Biochemist: The target is an RNA-binding S4 domain-containing protein from Sphingomonadales: MRLDLLLVRLRFAKSRTIAQRWIADAHMRCNGQRVTRADRGMTVGDVLTLPIGRGVRVIALESLPERRGPAKEARTHYRELDARPSIAIAGAESRPRMAEHEGRTNQ

The starting nanobody, numbered sequentially, is: QVQLQESGGGLVQPGGSLRLSCAASGFTDENSFESWVRQAPGEGREWVSSINPEEGISYYADSVKGRFTIARDNVKNTLYLLMDSLKSDDTAVYYCARSPQDDDYYSWGQGTQVTVSS

Backbone model:
């Protein structure tokens, strides 16, 4: 299914013209790959990174919608993934330290 | 208890993209950090990215910030690493790993090879 049509049917865009402009801005990714073509073929299991507002939404495609239905129907076709970036607050942002040390001892 | 299986590696050109997946099966500790760790030939393991189990907050090594995205599917127990703008320095075996919050123990997959060559 074409990406522009998918975005309309999932209700991320109101029209294919809006979807096509959004895709052309080159801030969208499919499976990590930057997408600039509105005719990008989409398949079940694809992971989309969508620039929305000041952040991003990452979704996994569960099924291909056959129409632009109500919002509840649209949400059955994809799943939201956890991908929220850390907030830079003193003492709140820390990375795990264990991978470097444990990886060497468990080889 | 938990079994981790990585997939999605391959050969790509510089500037290319890949999606790595890590499927978890068996008993899982829901409070574990989930991480991607890589190992280049002849080098030690290097931490790439983690996701916090409580809030789903992602963390990245400076070498991959802005190019890689970690994402977790809580329904399918699948961890992704979405890689873009790949460089030769990204060539490595990529492992997913789990660590309980209260100790440094790792559960490791078998790894998936990523090769970036011109």
């Amino acid at each position: 299914m074409r990406l522009d049509l998918l975005l309309v049917r999932l209700r991320f865009a109101k029209s294919r013209t809006i979807a096509q402009r959004w895709i052309a801005d080159a801030h969208m990714r499919c499976n990590g790959q930057r997408v600039t073509r509105a005719d990008r073929g989409m398949t079940v299991g694809d992971v989309l990174t969508l620039p929305i507002g000041r952040g991003v939404r990452v979704i996994a495609l569960e099924s291909l919608p056959e129409r632009r239905g109500p919002a509840k129907e649209a949400r059955t076709h994809y799943r939201e993934l956890d991908a929220r970036p850390s907030i830079a607050i003193a003492g709140a942002e820390s990375r795990p330290r264990m991978a470097e040390h444990e990886g060497r001892t468990n080889q | 208890q938990v079994q981790l299986q990585e997939s999605g590696g391959g050969l790509v050109q510089p500037g290319g993209s890949l999606r790595l997946s890590c499927a978890a099966s068996g008993f899982t500790d829901e409070n574990s950090f989930e991480s991607w760790v890589r190992q280049a030939p002849g080098e030690g393991r290097e931490w790439v990215s983690s996701i916090n189990p409580e809030e789903g907050i992602s963390y990245y090594a400076d070498s991959v910030k802005g190019r890689f995205t970690i994402a977790r599917d809580n329904v399918k127990n699948t961890l992704y690493l979405l890689m873009d703008s790949l460089k030769s320095d990204d060539t490595a075996v990529y492992y997913c790993a789990r660590s309980p919050q209260d100790d440094d123990y790792y559960s490791w997959g078998q790894g998936t090879q990523v090769t970036v060559s011109s």

All structures and binding effects here are computed estimates, untested by experiment.

What does F33Y do to the binder?

Structural biologist: Predicted binding is essentially unchanged, so Phe33 stays. In CDR1, it grazes target Met98, whereas tyrosine rests against both Pro96 and Met98, with no evident benefit.

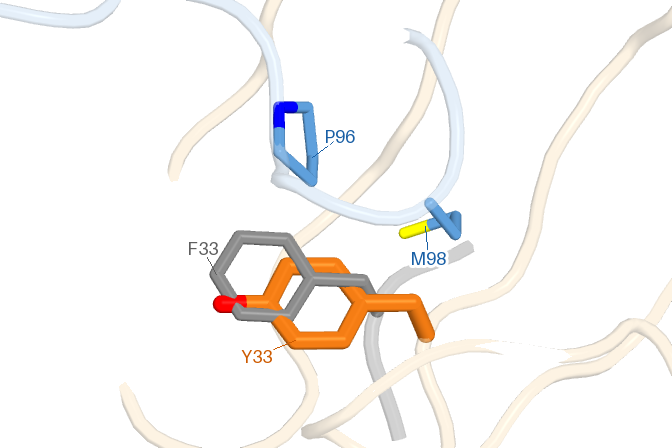
F33Y beside target Pro96 and Met98, with the old side chain gray, the new one orange and target residues blue. These views use one predicted model apiece and draw its polar contacts as dashes; the text counts only contacts that most of the models share.

Biochemist: What about Q101R in CDR3?

Structural biologist: Computed binding goes up, making this the best design so far. Gln101 has no lasting contact, and arginine only brushes the like-charged target Arg97, so the contacts don't explain the gain.

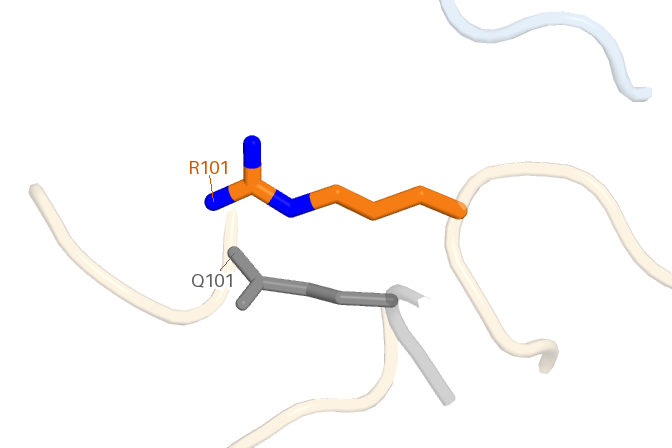
Q101R, with no target residue close enough to draw.

Biochemist: And adding E55D with D104T?

Structural biologist: The pair is predicted to be harmless but no help, and isn't kept. Either acid at CDR2 position 55 makes a backbone hydrogen bond with target Arg84, while neither residue at CDR3 position 104 engages the target consistently.

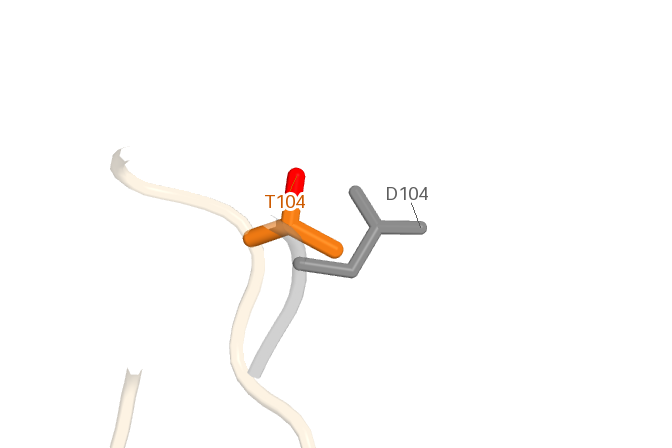
D104T, with the old binder overlaid on the new pose and no target residue within drawing range.

Biochemist: How do D102G and D104R fare?

Structural biologist: Predicted binding improves, and both carry forward. Binder Asp102 gives up a salt bridge to target Arg97, leaving glycine skimming Arg97 and Met98, while the new arginine grazes Arg97. Such faint contacts offer no clear reason, and neither swap can be credited alone.

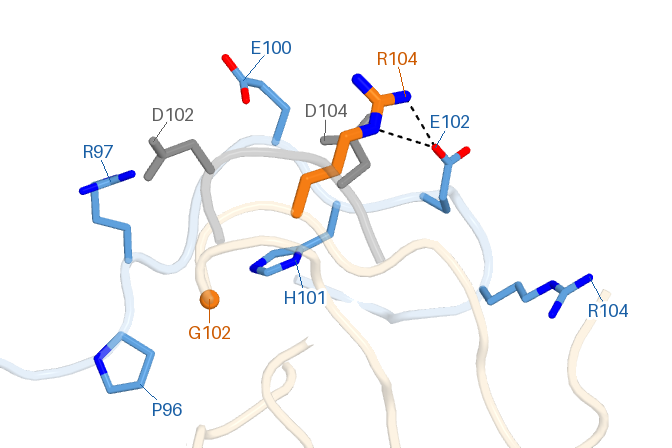
D102G and D104R with target Pro96, Arg97, Glu100, His101, Glu102 and Arg104.

Biochemist: What happens with Y59A and Y105F?

Structural biologist: Computed binding goes down, so both are dropped. Binder Tyr59 lies against target Ser86, Ser94 and Pro96, whereas alanine scarcely reaches Ser86. Phenylalanine loses binder Tyr105's contacts with target Met98 and His101. Either loss could matter.

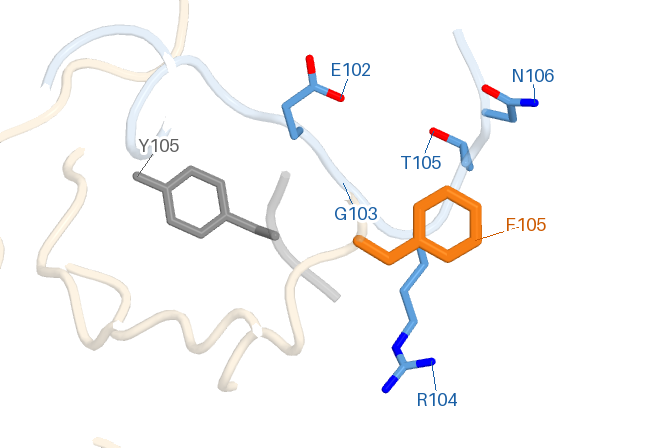
Y105F with target Glu102, Gly103, Arg104, Thr105 and Asn106, the old binder overlaid on the new pose.

Biochemist: And S50V with R104N?

Structural biologist: This candidate badly underperforms the best design so far in silico. In CDR2, valine meets target Pro96 as serine does, while asparagine loses the faint contact with target Arg97. The binder also repositions, breaking its Gly56 backbone bond to target Arg84 and its Ile51 contact with target Asp82, which may explain the cost.

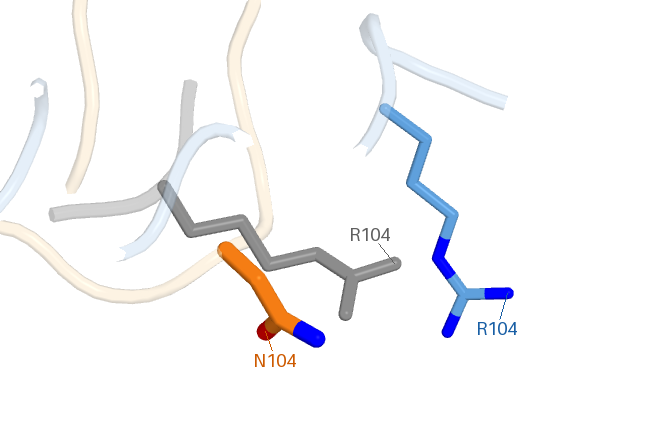
Binder R104N with the target's own Arg104, the old binder overlaid on the new pose.

Biochemist: How about I57Y with Y105K?

Structural biologist: They are expected to reduce affinity and aren't kept. In CDR2, position 57 trades target Ser86 for Ile87, while Lys105 leaves target Met98 and His101 and just reaches Asn106. The binder settles differently, gaining some contacts but losing the backbone pairing of its Gly56 and Ser58 with target Arg84, possibly a poor exchange.

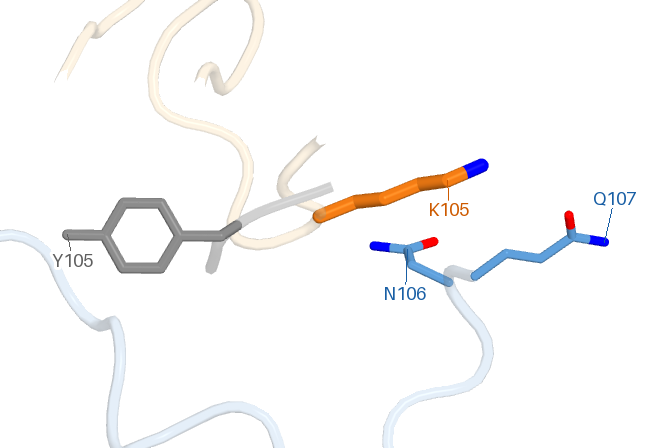
Y105K with target Asn106 and Gln107, the old binder overlaid on the new pose.

Biochemist: What do P53L and G102D give?

Structural biologist: Predicted binding is improved, and this becomes the best design so far. Neither proline nor leucine at CDR2 position 53 holds a target contact, and the restored Asp102 only brushes target Arg97, without its earlier salt bridge. The contacts leave this gain unexplained.

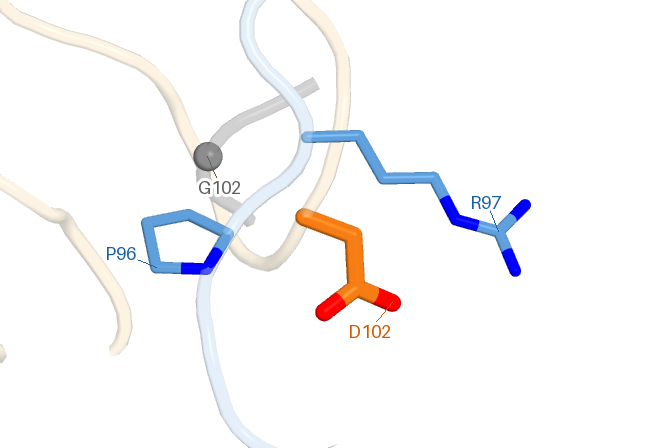
G102D with target Pro96 and Arg97.

Biochemist: And I51Y with S99G?

Structural biologist: Computed binding falls sharply, so neither stays. Binder Ile51 sits against target Asp82, and tyrosine adds a hydrogen bond there, while Gly99 in CDR3 loses a slight contact with target Met98. The binder moves, and its Ser58 loses a hydrogen bond to the target's Ala83 backbone. The bulkier ring may disturb that fit.

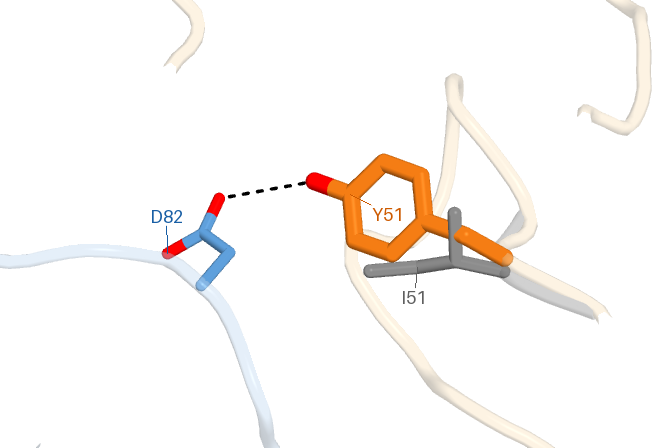
I51Y with target Asp82, the old binder overlaid on the new pose.

Biochemist: What about Y59L with D102W?

Structural biologist: The pair is predicted to be harmful and is set aside. Leucine meets target Arg95 instead of spanning Ser86, Ser94 and Pro96, and tryptophan loses aspartate's light contact with target Arg97. Both replacements of binder Tyr59 suggest its broad ring suits this loop, though neither comes alone.

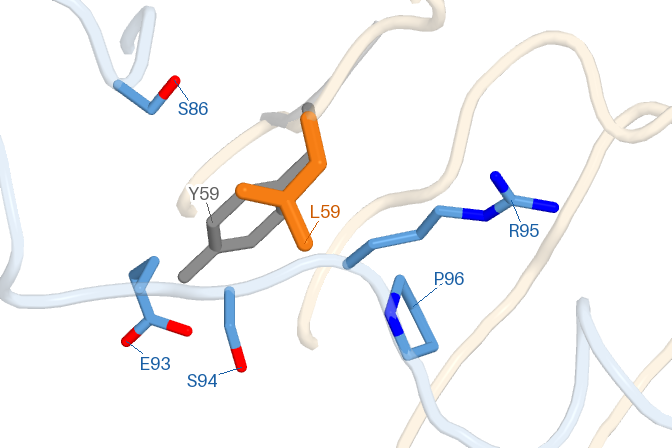
Y59L with target Ser86, Glu93, Ser94, Arg95 and Pro96.

Biochemist: How does G56S do by itself?

Structural biologist: Predicted binding is greatly reduced, so Gly56 stays. Glycine bonds backbone to backbone with target Arg84. Serine instead hydrogen-bonds to target Asp82, and binder Ser58 loses its bond to target Ala83. This close approach probably depends on glycine's small size or backbone freedom.

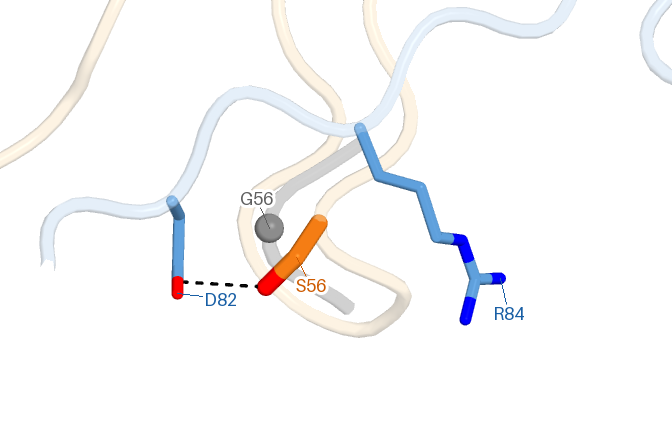
G56S with target Asp82 and Arg84.

Biochemist: And its neighbor, E55Q?

Structural biologist: Computed binding hardly moves, and Glu55 remains. Its backbone hydrogen bond with target Arg84 fades to a glancing contact with glutamine, suggesting that neither the bond nor the charge is essential.

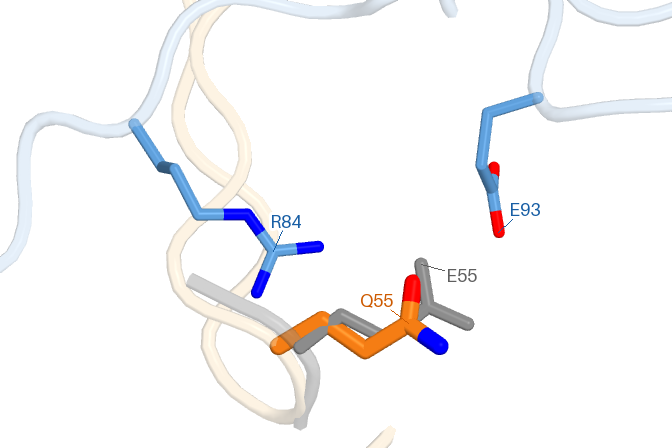
E55Q with target Arg84 and Glu93.

Biochemist: What comes of S99G with S107T?

Structural biologist: They are predicted to be harmless, though not worth keeping. The binder moves and loses its Ser99 brush with target Met98, while position 107 stays unengaged either way. That tolerance points to I51Y as the likelier cause of the drop when it accompanies S99G.

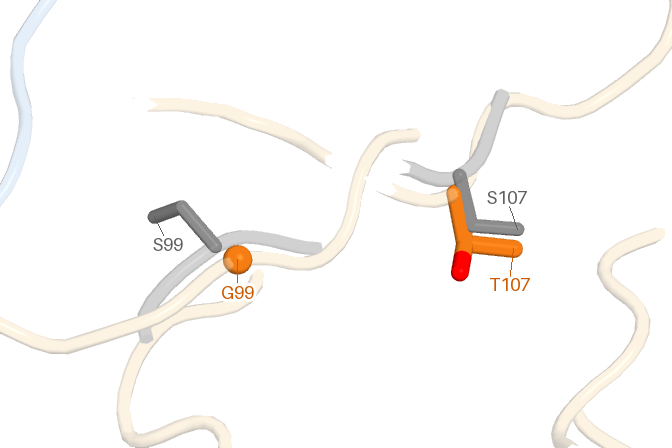
S99G and S107T, with the old binder overlaid on the new pose and no target residue near enough to show.

Biochemist: What does Y105G do?

Structural biologist: It is expected to reduce affinity severely, so Tyr105 stays. Its ring lies against target Met98, and with glycine the binder cannot be placed reliably. Aromatic rings pair well with methionine, so this contact may anchor CDR3.

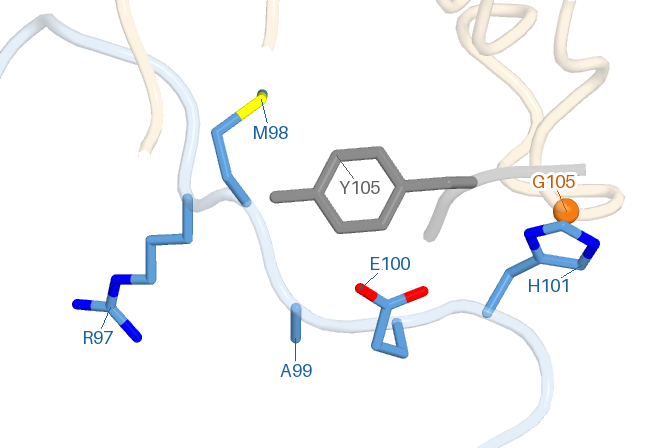
Y105G overlaid on the earlier design's pose, with target Arg97, Met98, Ala99, Glu100 and His101.

Biochemist: And G56D with Y106N?

Structural biologist: This candidate underperforms heavily in silico and is dropped. No dependable binding arrangement emerges. Binder Tyr106 has no regular contact to lose, whereas Gly56 pairs with target Arg84. Given G56S, losing glycine is the likelier cause, though Y106N may contribute.

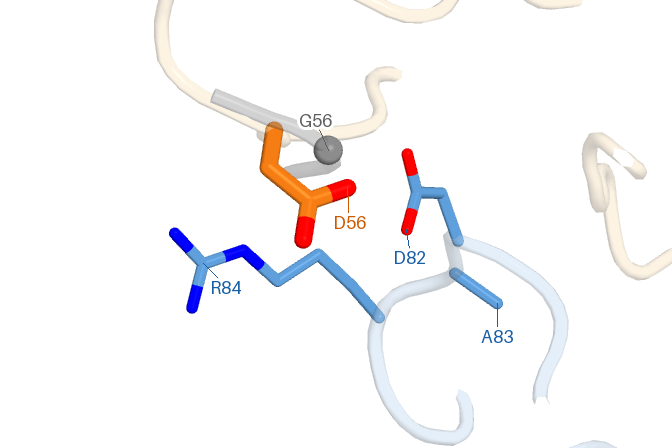
G56D with target Asp82, Ala83 and Arg84.

Biochemist: How about I51Y with Y105T?

Structural biologist: Computed binding drops steeply, and neither is kept. Tyr51 again hydrogen-bonds to target Asp82, while Thr105 gives up target Met98 and only grazes His101. The binder repositions, bringing its Val37 and Trp108 onto Met98 but breaking its Ser58 bonds to target Ala83 and Arg84. The new contacts apparently cannot compensate.

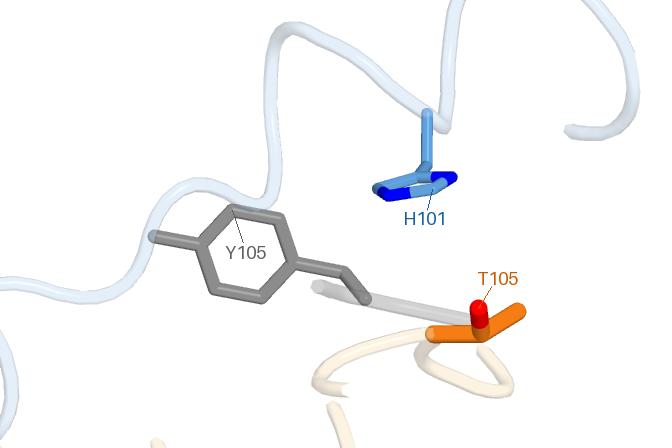
Y105T with target His101, the old binder overlaid on the new pose.

Biochemist: Which design is best overall?

Structural biologist: The one carrying P53L, Q101R and D104R, with Asp102 restored: QVQLQESGGGLVQPGGSLRLSCAASGFTDENSFESWVRQAPGEGREWVSSINLEEGISYYADSVKGRFTIARDNVKNTLYLLMDSLKSDDTAVYYCARSPRDDRYYSWGQGTQVTVSS

It far outperforms the start in silico, and its interface is predicted with moderate confidence.

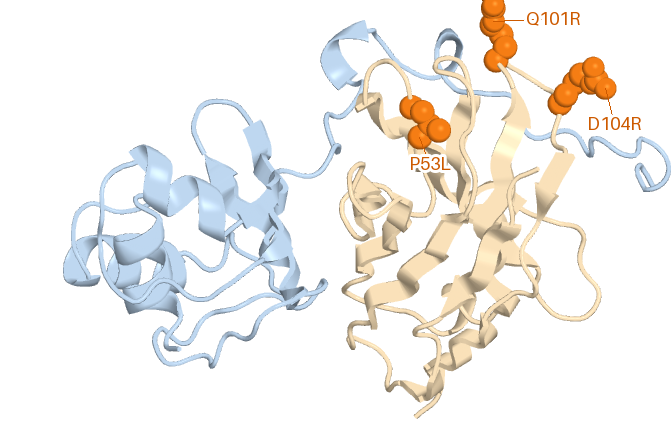
The final complex, with the target pale blue, the binder pale orange and side chains differing from the start as orange spheres.

Biochemist: So what does this target want from a binder?

Structural biologist: The predictions favor a CDR2 that pairs its backbone with the target loop at Arg84 and Ser86, through binder Gly56 and Ser58. The clearest side-chain preferences are glycine at 56 and Tyr105 against target Met98. Paired swaps also suggest keeping Ile51 beside target Asp82 and the broad Tyr59 ring across target Ser86, Ser94 and Pro96.

The modeled framework adds salt bridges from binder Asp73 and Asp84 to target Arg79 and Arg29, respectively, hydrogen bonds from binder Arg19 to target Asn31 and Gly45, and hydrophobic contacts from binder Tyr80 and Leu82 to target Val47. No swap probes these.

The predicted gains come from loop positions with little direct contact, for unclear reasons. The predictions argue against adding bulk at binder positions 51 or 56, stripping the rings at 59 or 105, or accepting a new side-chain hydrogen bond at the expense of bonds to the target's backbone.